# Reshaping an antibody Fv against an endonuclease helix

A glutamine on a helix near the C-terminus was the most distinctive residue of this endonuclease site, since both chains of the starting antibody Fv met around it. All structures and binding effects here were computed rather than measured, and could be mistaken.

Target sequence: MPYTYMLRCADETFYTGWTTDLYKRLKVHNEGKGARYTRGRGPVKLVYWEIYSNRSDAQKREASLRRLKRQEKEDLVKSFQQTNCLQIP

Starting Fv: VH: QVQLQETGGGLVQPGASMKLSCKASGFSITDQAMYWVRQRPGQGLEWVAWIYIFGDDTDYNDKVKGRATITRDTSSNTAYLQMSSLTSEDTAVYYCARSDNSRAYWGQGTTVTVSS VL: DIVLTQTPLTLPVSPGQRATISCRASQSISYGSYIFFQWYQQKPGQPPKLLVYWAALLGSGVPARFSGSGSGTDFTLTIHPVEPEDFATYFCQQNLGGKWTFGGGTKLEIK

Folding the sequences together gives this model.
Amino acid sequence: MPYTYMLRCADETFYTGWTTDLYKRLKVHNEGKGARYTRGRGPVKLVYWEIYSNRSDAQKREASLRRLKRQEKEDLVKSFQQTNCLQIP
Amino acid sequence: QVQLQETGGGLVQPGASMKLSCKASGFSITDQAMYWVRQRPGQGLEWVAWIYIFGDDTDYNDKVKGRATITRDTSSNTAYLQMSSLTSEDTAVYYCARSDNSRAYWGQGTTVTVSS
Amino acid sequence: DIVLTQTPLTLPVSPGQRATISCRASQSISYGSYIFFQWYQQKPGQPPKLLVYWAALLGSGVPARFSGSGSGTDFTLTIHPVEPEDFATYFCQQNLGGKWTFGGGTKLEIK
């Protein structure tokens, strides 16, 4: 299943990505083998995700999430935490 | 089984402080955001405070900001709501809650009555 | 703050009929693939019970006669057919940005 997701890095910054295996991708980031941005900013925590039926939609959403201002990302994460236990299905 | 139980309500005088407890069982309070919601007699629901999963960040309703503190103690699996400078406007049933996708878990509530 | 306006305040209905409750938000509460909007049922002396989350998904153990719909600012809870146990007060709720607000409630009454 394609996912769009956000990580909170150890320096309090956000990383936005997409993947077909969210559990595996989080593990790779925390092993320091993920994206260049998250290397040296570990440990990272999964704070937001969306499921899509196809890769193209997940990639389009990834781009739009990256354009959000810092406060908008914070608000999204807060809303998501209040309605989800953050357990990956 | 997931359960939440509030304690610490009762009769308090105006200007006093209170500390309400929310004992959780069946899950770790570090895994979920926790909420306090109150309901004045014959009135609707009003959010009071919540504590986030990460970093123990908190938010408060403007009506209680500055006199309310939400905390949690992971060793006792208990969330707390402390409020000071109580007035009759704070008389309510206080619920603690969490949400989990298709399920919401609420305690049975504890009643706080502020009267002279 | 996002204001939620529920209509009607009181809804008399007979068992077996359809009940429709509306909630209007002062601004959009959709964000990504989520709509941060819920419906709750409350009976006297009890805590609220989740009926619908994310505008349209049924809570665990909620009967199929309940349904939610809507997006943007306009949301609807429908009960069809109304059963005797459904007479209660219903609240809409939003949680966008970490600040909860509730509608004022709709009391479903036997006609």
């Amino acid at each position: 299943m394609p996912y769009t997701y956000m990580l909170r890095c150890a320096d309090e910054t956000f990383y936005t990505g997409w993947t077909t295996d969210l559990y595996k991708r989080l593990k790779v980031h925390n092993e320091g083998k993920g994206a260049r941005y998250t290397r040296g900013r570990g440990p990272v925590k999964l704070v937001y995700w969306e499921i899509y039926s196809n890769r193209s939609d997940a990639q389009k959403r990834e781009a739009s999430l990256r354009r959000l201002k810092r406060q908008e990302k914070e608000d999204l994460v807060k809303s998501f935490q209040q309605t989800n236990c953050l357990q990956i299905p | 089984q997931v359960q939440l139980q509030e304690t610490g309500g009762g009769l308090v005088q105006p200007g006093a402080s209170m500390k309400l407890s929310c004992k959780a069982s069946g899950f770790s309070i570090t895994d979920q955001a926790m909420y306090w919601v109150r309901q004045r007699p014959g009135q609707g629901l009003e959010w009071v405070a919540w504590i986030y999963i990460f970093g123990d960040d908190t938010d408060y309703n403007d009506k209680v900001k500055g006199r309310a503190t939400i905390t949690r103690d992971t060793s006792s699996n208990t969330a707390y709501l402390q409020m000071s400078s109580l007035t009759s406007e704070d008389t309510a049933v206080y619920y603690c809650a969490r949400s989990d996708n298709s399920r919401a878990y609420w305690g049975q509530g504890t009643t706080v009555t502020v009267s002279s | 703050d996002i204001v939620l306006t529920q209509t009607p305040l009181t809804l008399p209905v007979s068992p077996g009929q359809r009940a429709t409750i509306s909630c209007r938000a002062s601004q959009s509460i959709s964000y990504g693939s989520y709509i941060f909007f819920q419906w709750y049922q409350q009976k006297p002396g009890q805590p609220p019970k989740l009926l619908v989350y994310w505008a349209a998904l049924l809570g665990s153990g909620v009967p199929a006669r309940f349904s939610g719909s809507g997006s943007g600012t306009d949301f609807t809870l429908t009960i069809h057919p109304v059963e005797p146990e459904d007479f209660a007060t219903y609240f809409c709720q939003q949680n966008l940005g970490g600040k909860w607000t509730f509608g004022g409630g709709t009391k479903l009454e036997i006609k």

That glutamine was Q82, in the helix spanning D75 to T83, with strands and a loop alongside. Binder residues carry H: (heavy) or L: (light) and are numbered sequentially along each chain; target residues have no prefix. Each round was compared with the baseline, the best design up to then.

## Round 1

L:G32K/L:F36H replaced a glycine that grazed E50 and R61 and a phenylalanine lying against L76, S79 and F80. It would seem that the pair left predicted affinity far lower. The variant could not be placed reliably. Histidine may have covered the greasy L76/F80 patch poorly, though the lysine could also have been responsible.

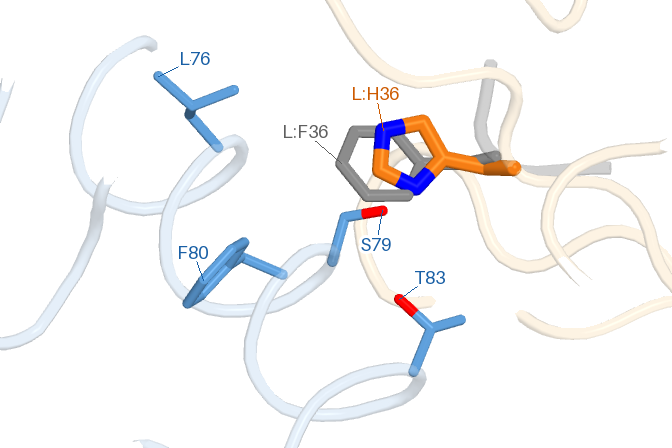
L:F36H beside L76, S79, F80 and T83, with the old side chain gray, the new one orange and target residues blue. In every panel, a dashed line is a polar contact in that particular model; a bond that most other predictions lack is treated as absent in the text.

## Round 2

In H:I53L/H:D57V/H:S99M/L:G97Q, the isoleucine had rested on Q81 and L86, and the aspartate had brushed R8. The serine had hydrogen-bonded to the Q82 backbone, and the glycine's backbone to S79. The mutant was expected to bind less avidly than the baseline. Its position was uncertain, but methionine could not have reproduced a serine hydroxyl's bond, which may have contributed.

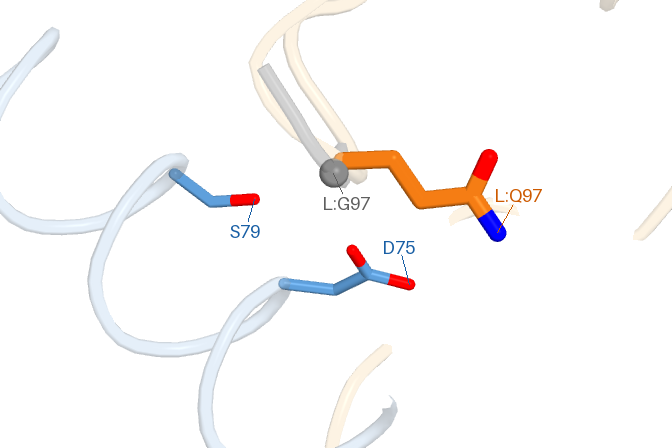
L:G97Q near D75 and S79, with the variant laid onto the baseline pose.

## Round 3

H:F54V/L:F36N exchanged the heavy-chain ring against K45, V47 and L86 and the light-chain ring against L76, S79 and F80. Set against the baseline, this was a much weaker predicted binder. No dependable pose emerged. Both new side chains were smaller, so lost hydrophobic coverage was a plausible cause.

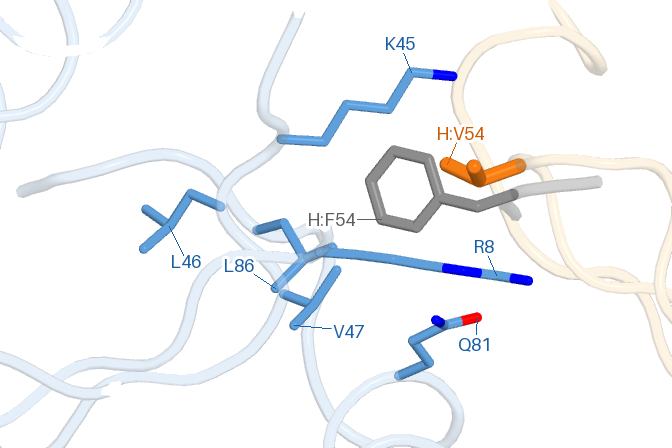
H:F54V on the baseline pose, with R8, K45, L46, V47, Q81 and L86.

## Round 4

H:A33G/H:D100Y/L:F36W/L:W54Y altered a slight contact with Q81, packing against C85, the L76/S79/F80 contact and a hydrogen bond to T83, respectively. The computed verdict was detrimental. The binding mode was unresolved. Both light-chain positions stayed aromatic, so ring shape may have mattered, unless the heavy-chain changes caused the loss.

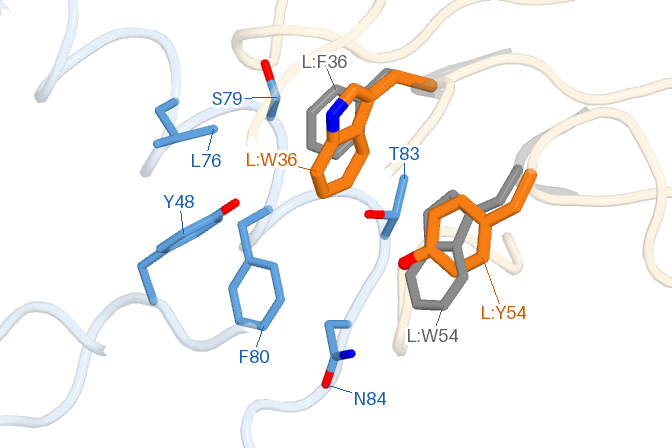
L:F36W/L:W54Y on the baseline pose, with Y48, L76, S79, F80, T83 and N84.

## Round 5

Before H:F54I/H:D59L/L:L96M/L:G98R, the phenylalanine covered K45, V47 and L86, and the aspartate formed a salt bridge with K78. The leucine skimmed S79, while the glycine's backbone bonded to Q82. With these replacements, the forecast was severe impairment. No trustworthy complex resulted. Removing K78's acidic partner while adding a positive charge nearby was probably unfavorable.

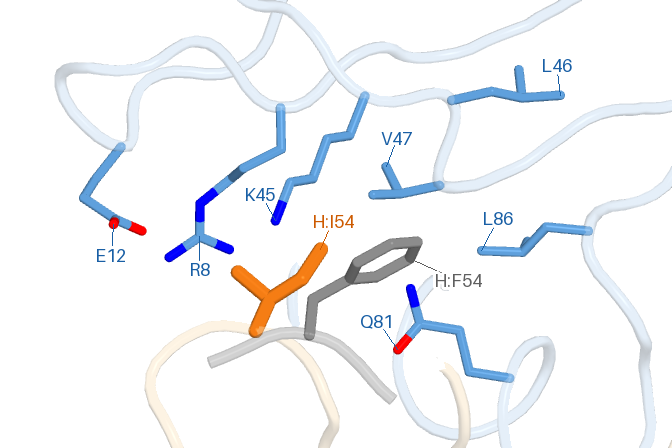
H:F54I with R8, E12, K45, L46, V47, Q81 and L86.

## Round 6

H:D57A/H:D100N/L:G32L/L:Y34F changed aspartates near R8 and against C85, plus the glycine beside E50 and R61. The tyrosine had nestled against Y48, E50 and F80 and hydrogen-bonded to the W49 backbone. Adding these replacements weakened modelled binding. The new contacts could not be read, but phenylalanine lacks the hydroxyl needed for that W49 bond, one possible cost.

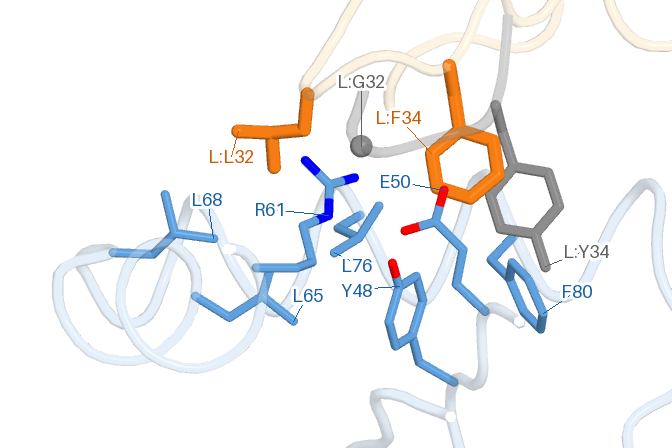
L:Y34F/L:G32L with Y48, E50, R61, L65, L68, L76 and F80.

## Round 7

L:G32R/L:N95L replaced the glycine at the edge of E50 and R61 and an asparagine hydrogen-bonded to S79 through both backbone and side chain. Predicted affinity appeared to end up far lower. Placement was again unreliable. Leucine could not supply the amide's bond, and arginine may have been crowded or repelled by R61.

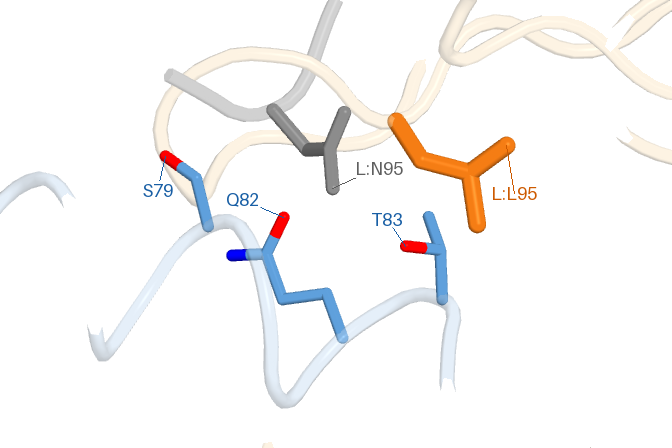
L:N95L beside S79, Q82 and T83.

## Round 8

H:Y52R/L:Y34L/L:W54V/L:G97T involved the tyrosine against K78 and Q81, the tyrosine at Y48, W49, E50 and F80, the tryptophan bonded to T83, and the glycine bonded to S79. The mutant was predicted to bind much less avidly. It had no convincing orientation. Stripping out so much aromatic surface, and putting arginine beside K78, offered likely explanations.

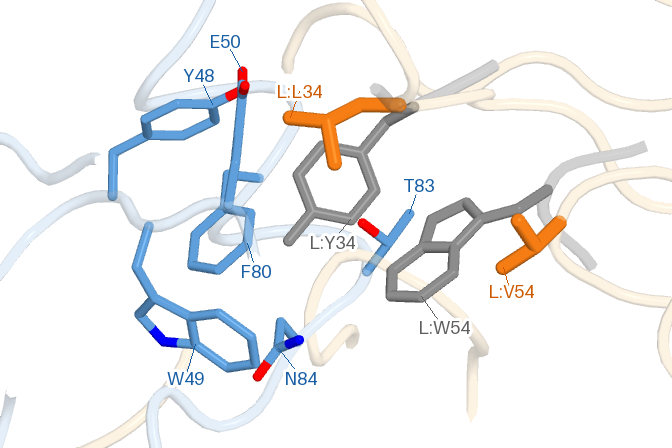
L:Y34L/L:W54V on the baseline pose, with Y48, W49, E50, F80, T83 and N84.

## Round 9

H:Y35D/L:G97K replaced a tyrosine that leaned on Q82 and bonded to its backbone, along with the glycine whose backbone met S79. Relative to the baseline, the variant was a far weaker computed binder. Its geometry remained uncertain. Aspartate may have been too short to reach Q82 and costly to bury, and lysine may have strained the glycine-containing loop.

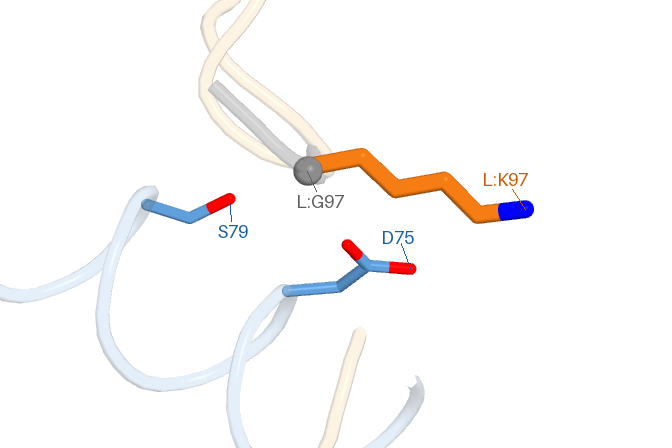
L:G97K beside D75 and S79.

## Round 10

H:Q32Y/L:Y31A changed a glutamine resting on C85 and a tyrosine resting on L76. The computed verdict was strongly beneficial, and this became the baseline.

H:Y32 kept the C85 contact, while L:A31 only brushed Y48 and L76. Elsewhere, L:S33 settled against E50 and L:N95 gained a hydrogen bond to Q82. The new ring may have covered the cysteine better, or the alanine may have let the light chain seat more comfortably; neither was tested alone.

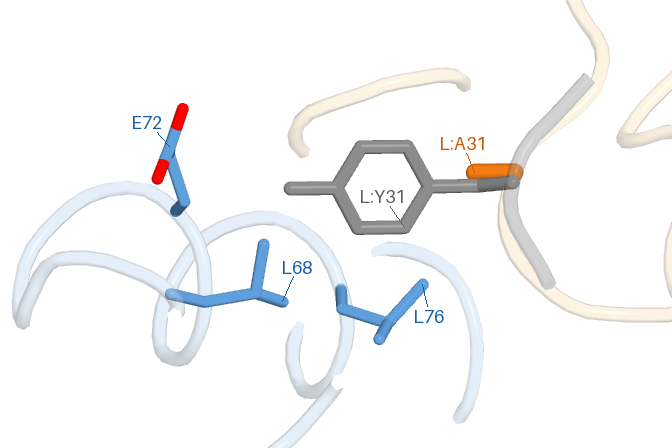
L:Y31A with L68, E72 and L76.

## Round 11

L:Y34I/L:W54L/L:N95D/L:G98L replaced the tyrosine against Y48, W49 and F80 and the tryptophan against T83 and N84. It also changed the asparagine bonded to S79 and Q82 and the glycine whose backbone bonded to Q82. With this set, the prediction was heavy impairment. No pose was credible. The replacements at L:Y34, L:W54 and L:N95 all removed side-chain hydrogen-bond donors, probably leaving target oxygens unsatisfied.

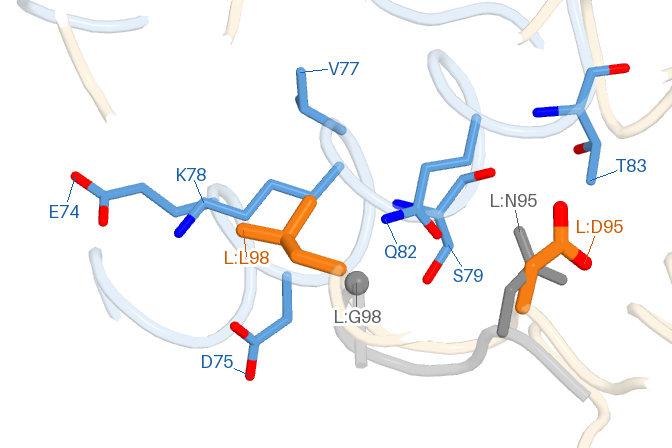
L:G98L/L:N95D on the baseline pose, with E74, D75, V77, K78, S79, Q82 and T83.

## Round 12

In H:T30S/H:I53T/H:S99N/H:D100S, the threonine had no lasting target contact, and the isoleucine touched L86 and bonded to Q81 through its backbone. The serine lay against Q82, the aspartate against C85. Adding these replacements made predicted binding tighter, and all were carried into the new baseline.

H:T53 packed against Q81 and bonded to it through both hydroxyl and backbone, with another backbone bond to K45. H:N99 stayed against Q82, H:S100 skimmed T83, N84 and C85, and H:S30 remained uninvolved. H:A33 closed onto Q81, while H:F54 traded K45 for V77 and Q81. A better polar fit around Q81 seemed the likeliest explanation, though the credit belonged to the set.

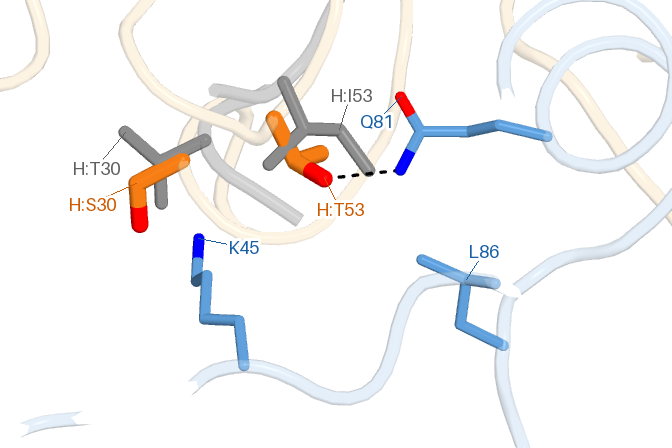
H:I53T/H:T30S with K45, Q81 and L86.

## Round 13

H:Y52D/L:F36H replaced the tyrosine that lay along K78 and Q81 and bonded to Q82, and the phenylalanine against S79 and F80. It would seem that these left modelled affinity much lower.

H:D52 formed a salt bridge with R8, and L:H36 kept only S79. H:T53 lost its K45 bond and Q81 packing, and H:A33 left Q81. The new ion pair, and gains such as H:W50 against K78, apparently could not repay the lost helix coverage.

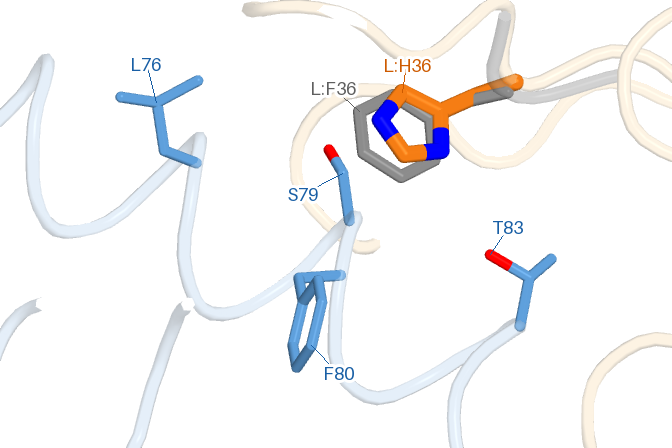
L:F36H with L76, S79, F80 and T83.

## Round 14

H:A33Y/L:W100S changed the alanine against Q81 and the tryptophan that both cradled and hydrogen-bonded Q82. The mutant was expected to bind far less avidly than the baseline.

H:Y33 bonded to Q81 and packed against it and Q82, but L:S100 made no steady contact. H:Y35 and H:W50 picked up packing, while H:Y52 lost K78, Q81 and Q82. The incoming ring may have displaced H:Y52 just as Q82 lost its tryptophan partner.

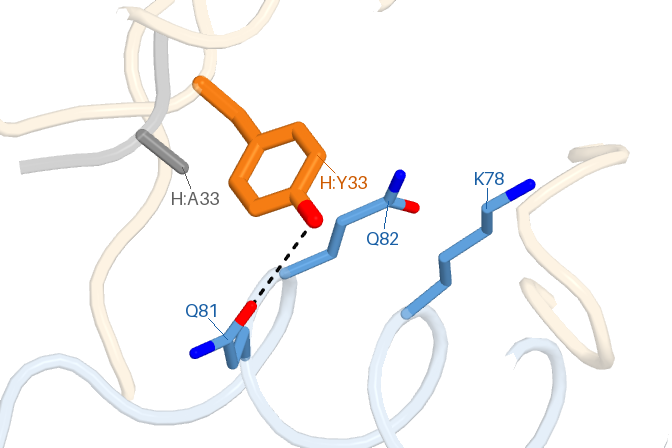
H:A33Y beside K78, Q81 and Q82.

## Round 15

L:Y34V/L:F36M/L:G97N/L:G98T replaced the rings flanking F80, which also reached Y48, W49 and S79, and the glycines whose backbones held S79 and Q82. Against the baseline, this was a much weaker predicted binder.

L:N97 and L:T98 preserved the backbone bonds, and L:T98 added packing against D75 and K78. However, L:V34 touched only E50 and L:M36 only S79. Despite some gains elsewhere, H:T53 lost its backbone bonds and H:D57 its salt bridge with R8. Uncovering F80 and giving up the W49 bond probably mattered more than replacing the glycines.

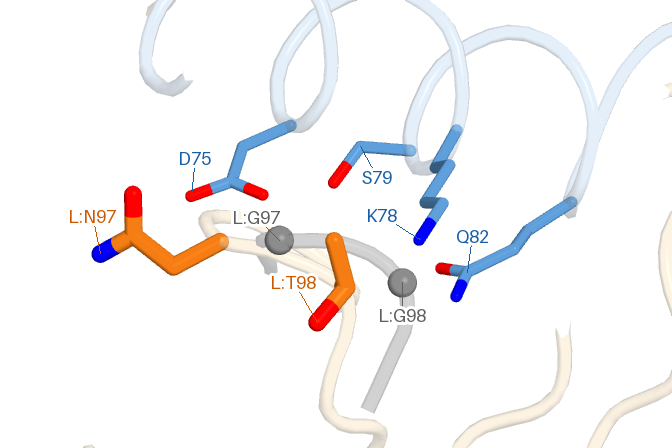
L:G98T/L:G97N with D75, K78, S79 and Q82.

## Round 16

H:D31K/H:T53P changed an aspartate with no steady target contact and the threonine bonded to K45 and Q81. The computed verdict was detrimental.

H:K31 stayed out of contact, and H:P53 merely grazed Q81. H:A33 and H:Y52 lost their Q81 packing, and H:Y32 left C85. Proline has neither a backbone NH nor a hydroxyl, making it the likelier cause.

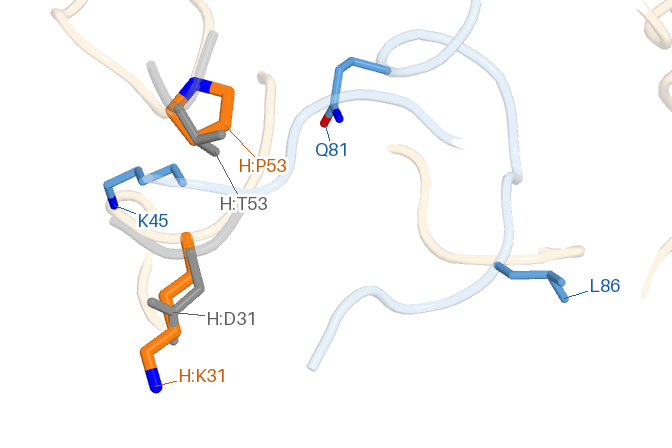
H:T53P/H:D31K with K45, Q81 and L86.

## Round 17

H:S100R/L:Y34G/L:F36S/L:L96I altered light contacts at T83, N84 and C85 (the serine) and S79 (the leucine). It also replaced the tyrosine at Y48, W49 and F80 and the phenylalanine at S79 and F80. With these introduced, the forecast was major impairment. The complex could not be modelled with confidence, but glycine and serine were presumably too small to cover F80.

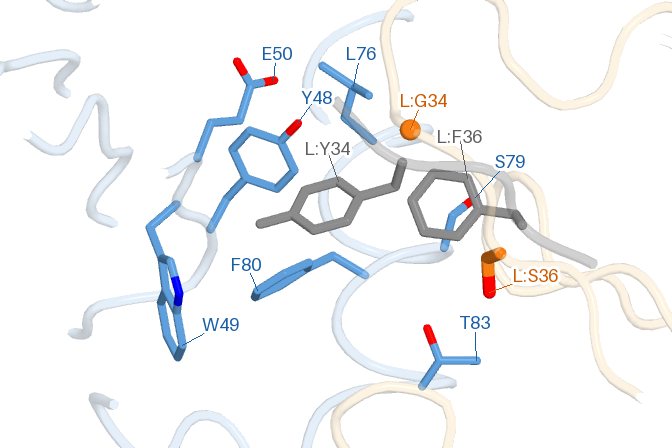
L:Y34G/L:F36S on the baseline pose, with Y48, W49, E50, L76, S79, F80 and T83.

## The resulting design

The best design came from round 12 and carried H:T30S/H:Q32Y/H:I53T/H:S99N/H:D100S/L:Y31A. It was predicted to bind far better than the start, with moderate confidence in its interface.

Final Fv: VH: QVQLQETGGGLVQPGASMKLSCKASGFSISDYAMYWVRQRPGQGLEWVAWIYTFGDDTDYNDKVKGRATITRDTSSNTAYLQMSSLTSEDTAVYYCARNSNSRAYWGQGTTVTVSS VL: DIVLTQTPLTLPVSPGQRATISCRASQSISAGSYIFFQWYQQKPGQPPKLLVYWAALLGSGVPARFSGSGSGTDFTLTIHPVEPEDFATYFCQQNLGGKWTFGGGTKLEIK

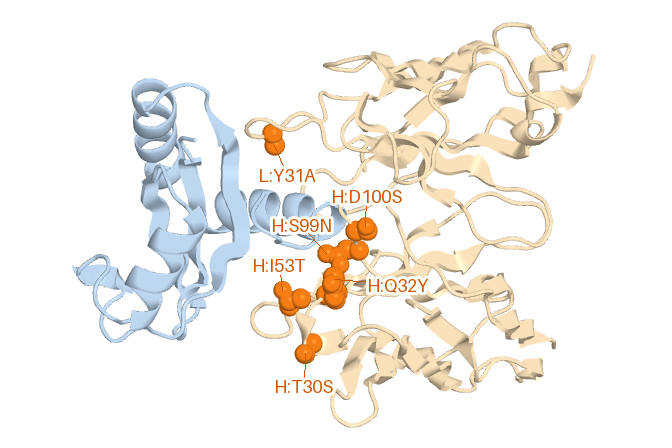
The final complex, with the target pale blue, the binder pale orange and side chains differing from the start as orange spheres.

## What this target wants

Replacements always came in groups, so preferences at individual positions remain inferences. The predictions favored hydrogen bonding along the helix, enclosed by aromatic side chains. Q82 was held by L:W100, H:Y52 and the L:N95 amide, with H:W50 and H:N99 alongside. S79 paired with L:N95 and the backbones of L:G97 and L:G98. Q81 suited compact neighbors, H:A33 and the hydroxyl-bearing H:T53.

F80 favored the rings of L:Y34, L:F36 and L:W54, with the tyrosine also bonding to the W49 backbone and the tryptophan to T83. H:F54 covered V47 and V77, H:Y32 covered C85, and the acids H:D57 and H:D59 matched R8 and K78. The best design also had small residues at L:A31 and H:S100.

The predictions argued against shrinking the rings around F80 and Q82, removing their hydrogen-bond donors, placing proline at H:T53, or adding bulk at H:A33 or L:G32. They favored keeping the helix covered over trading that coverage for a new salt bridge.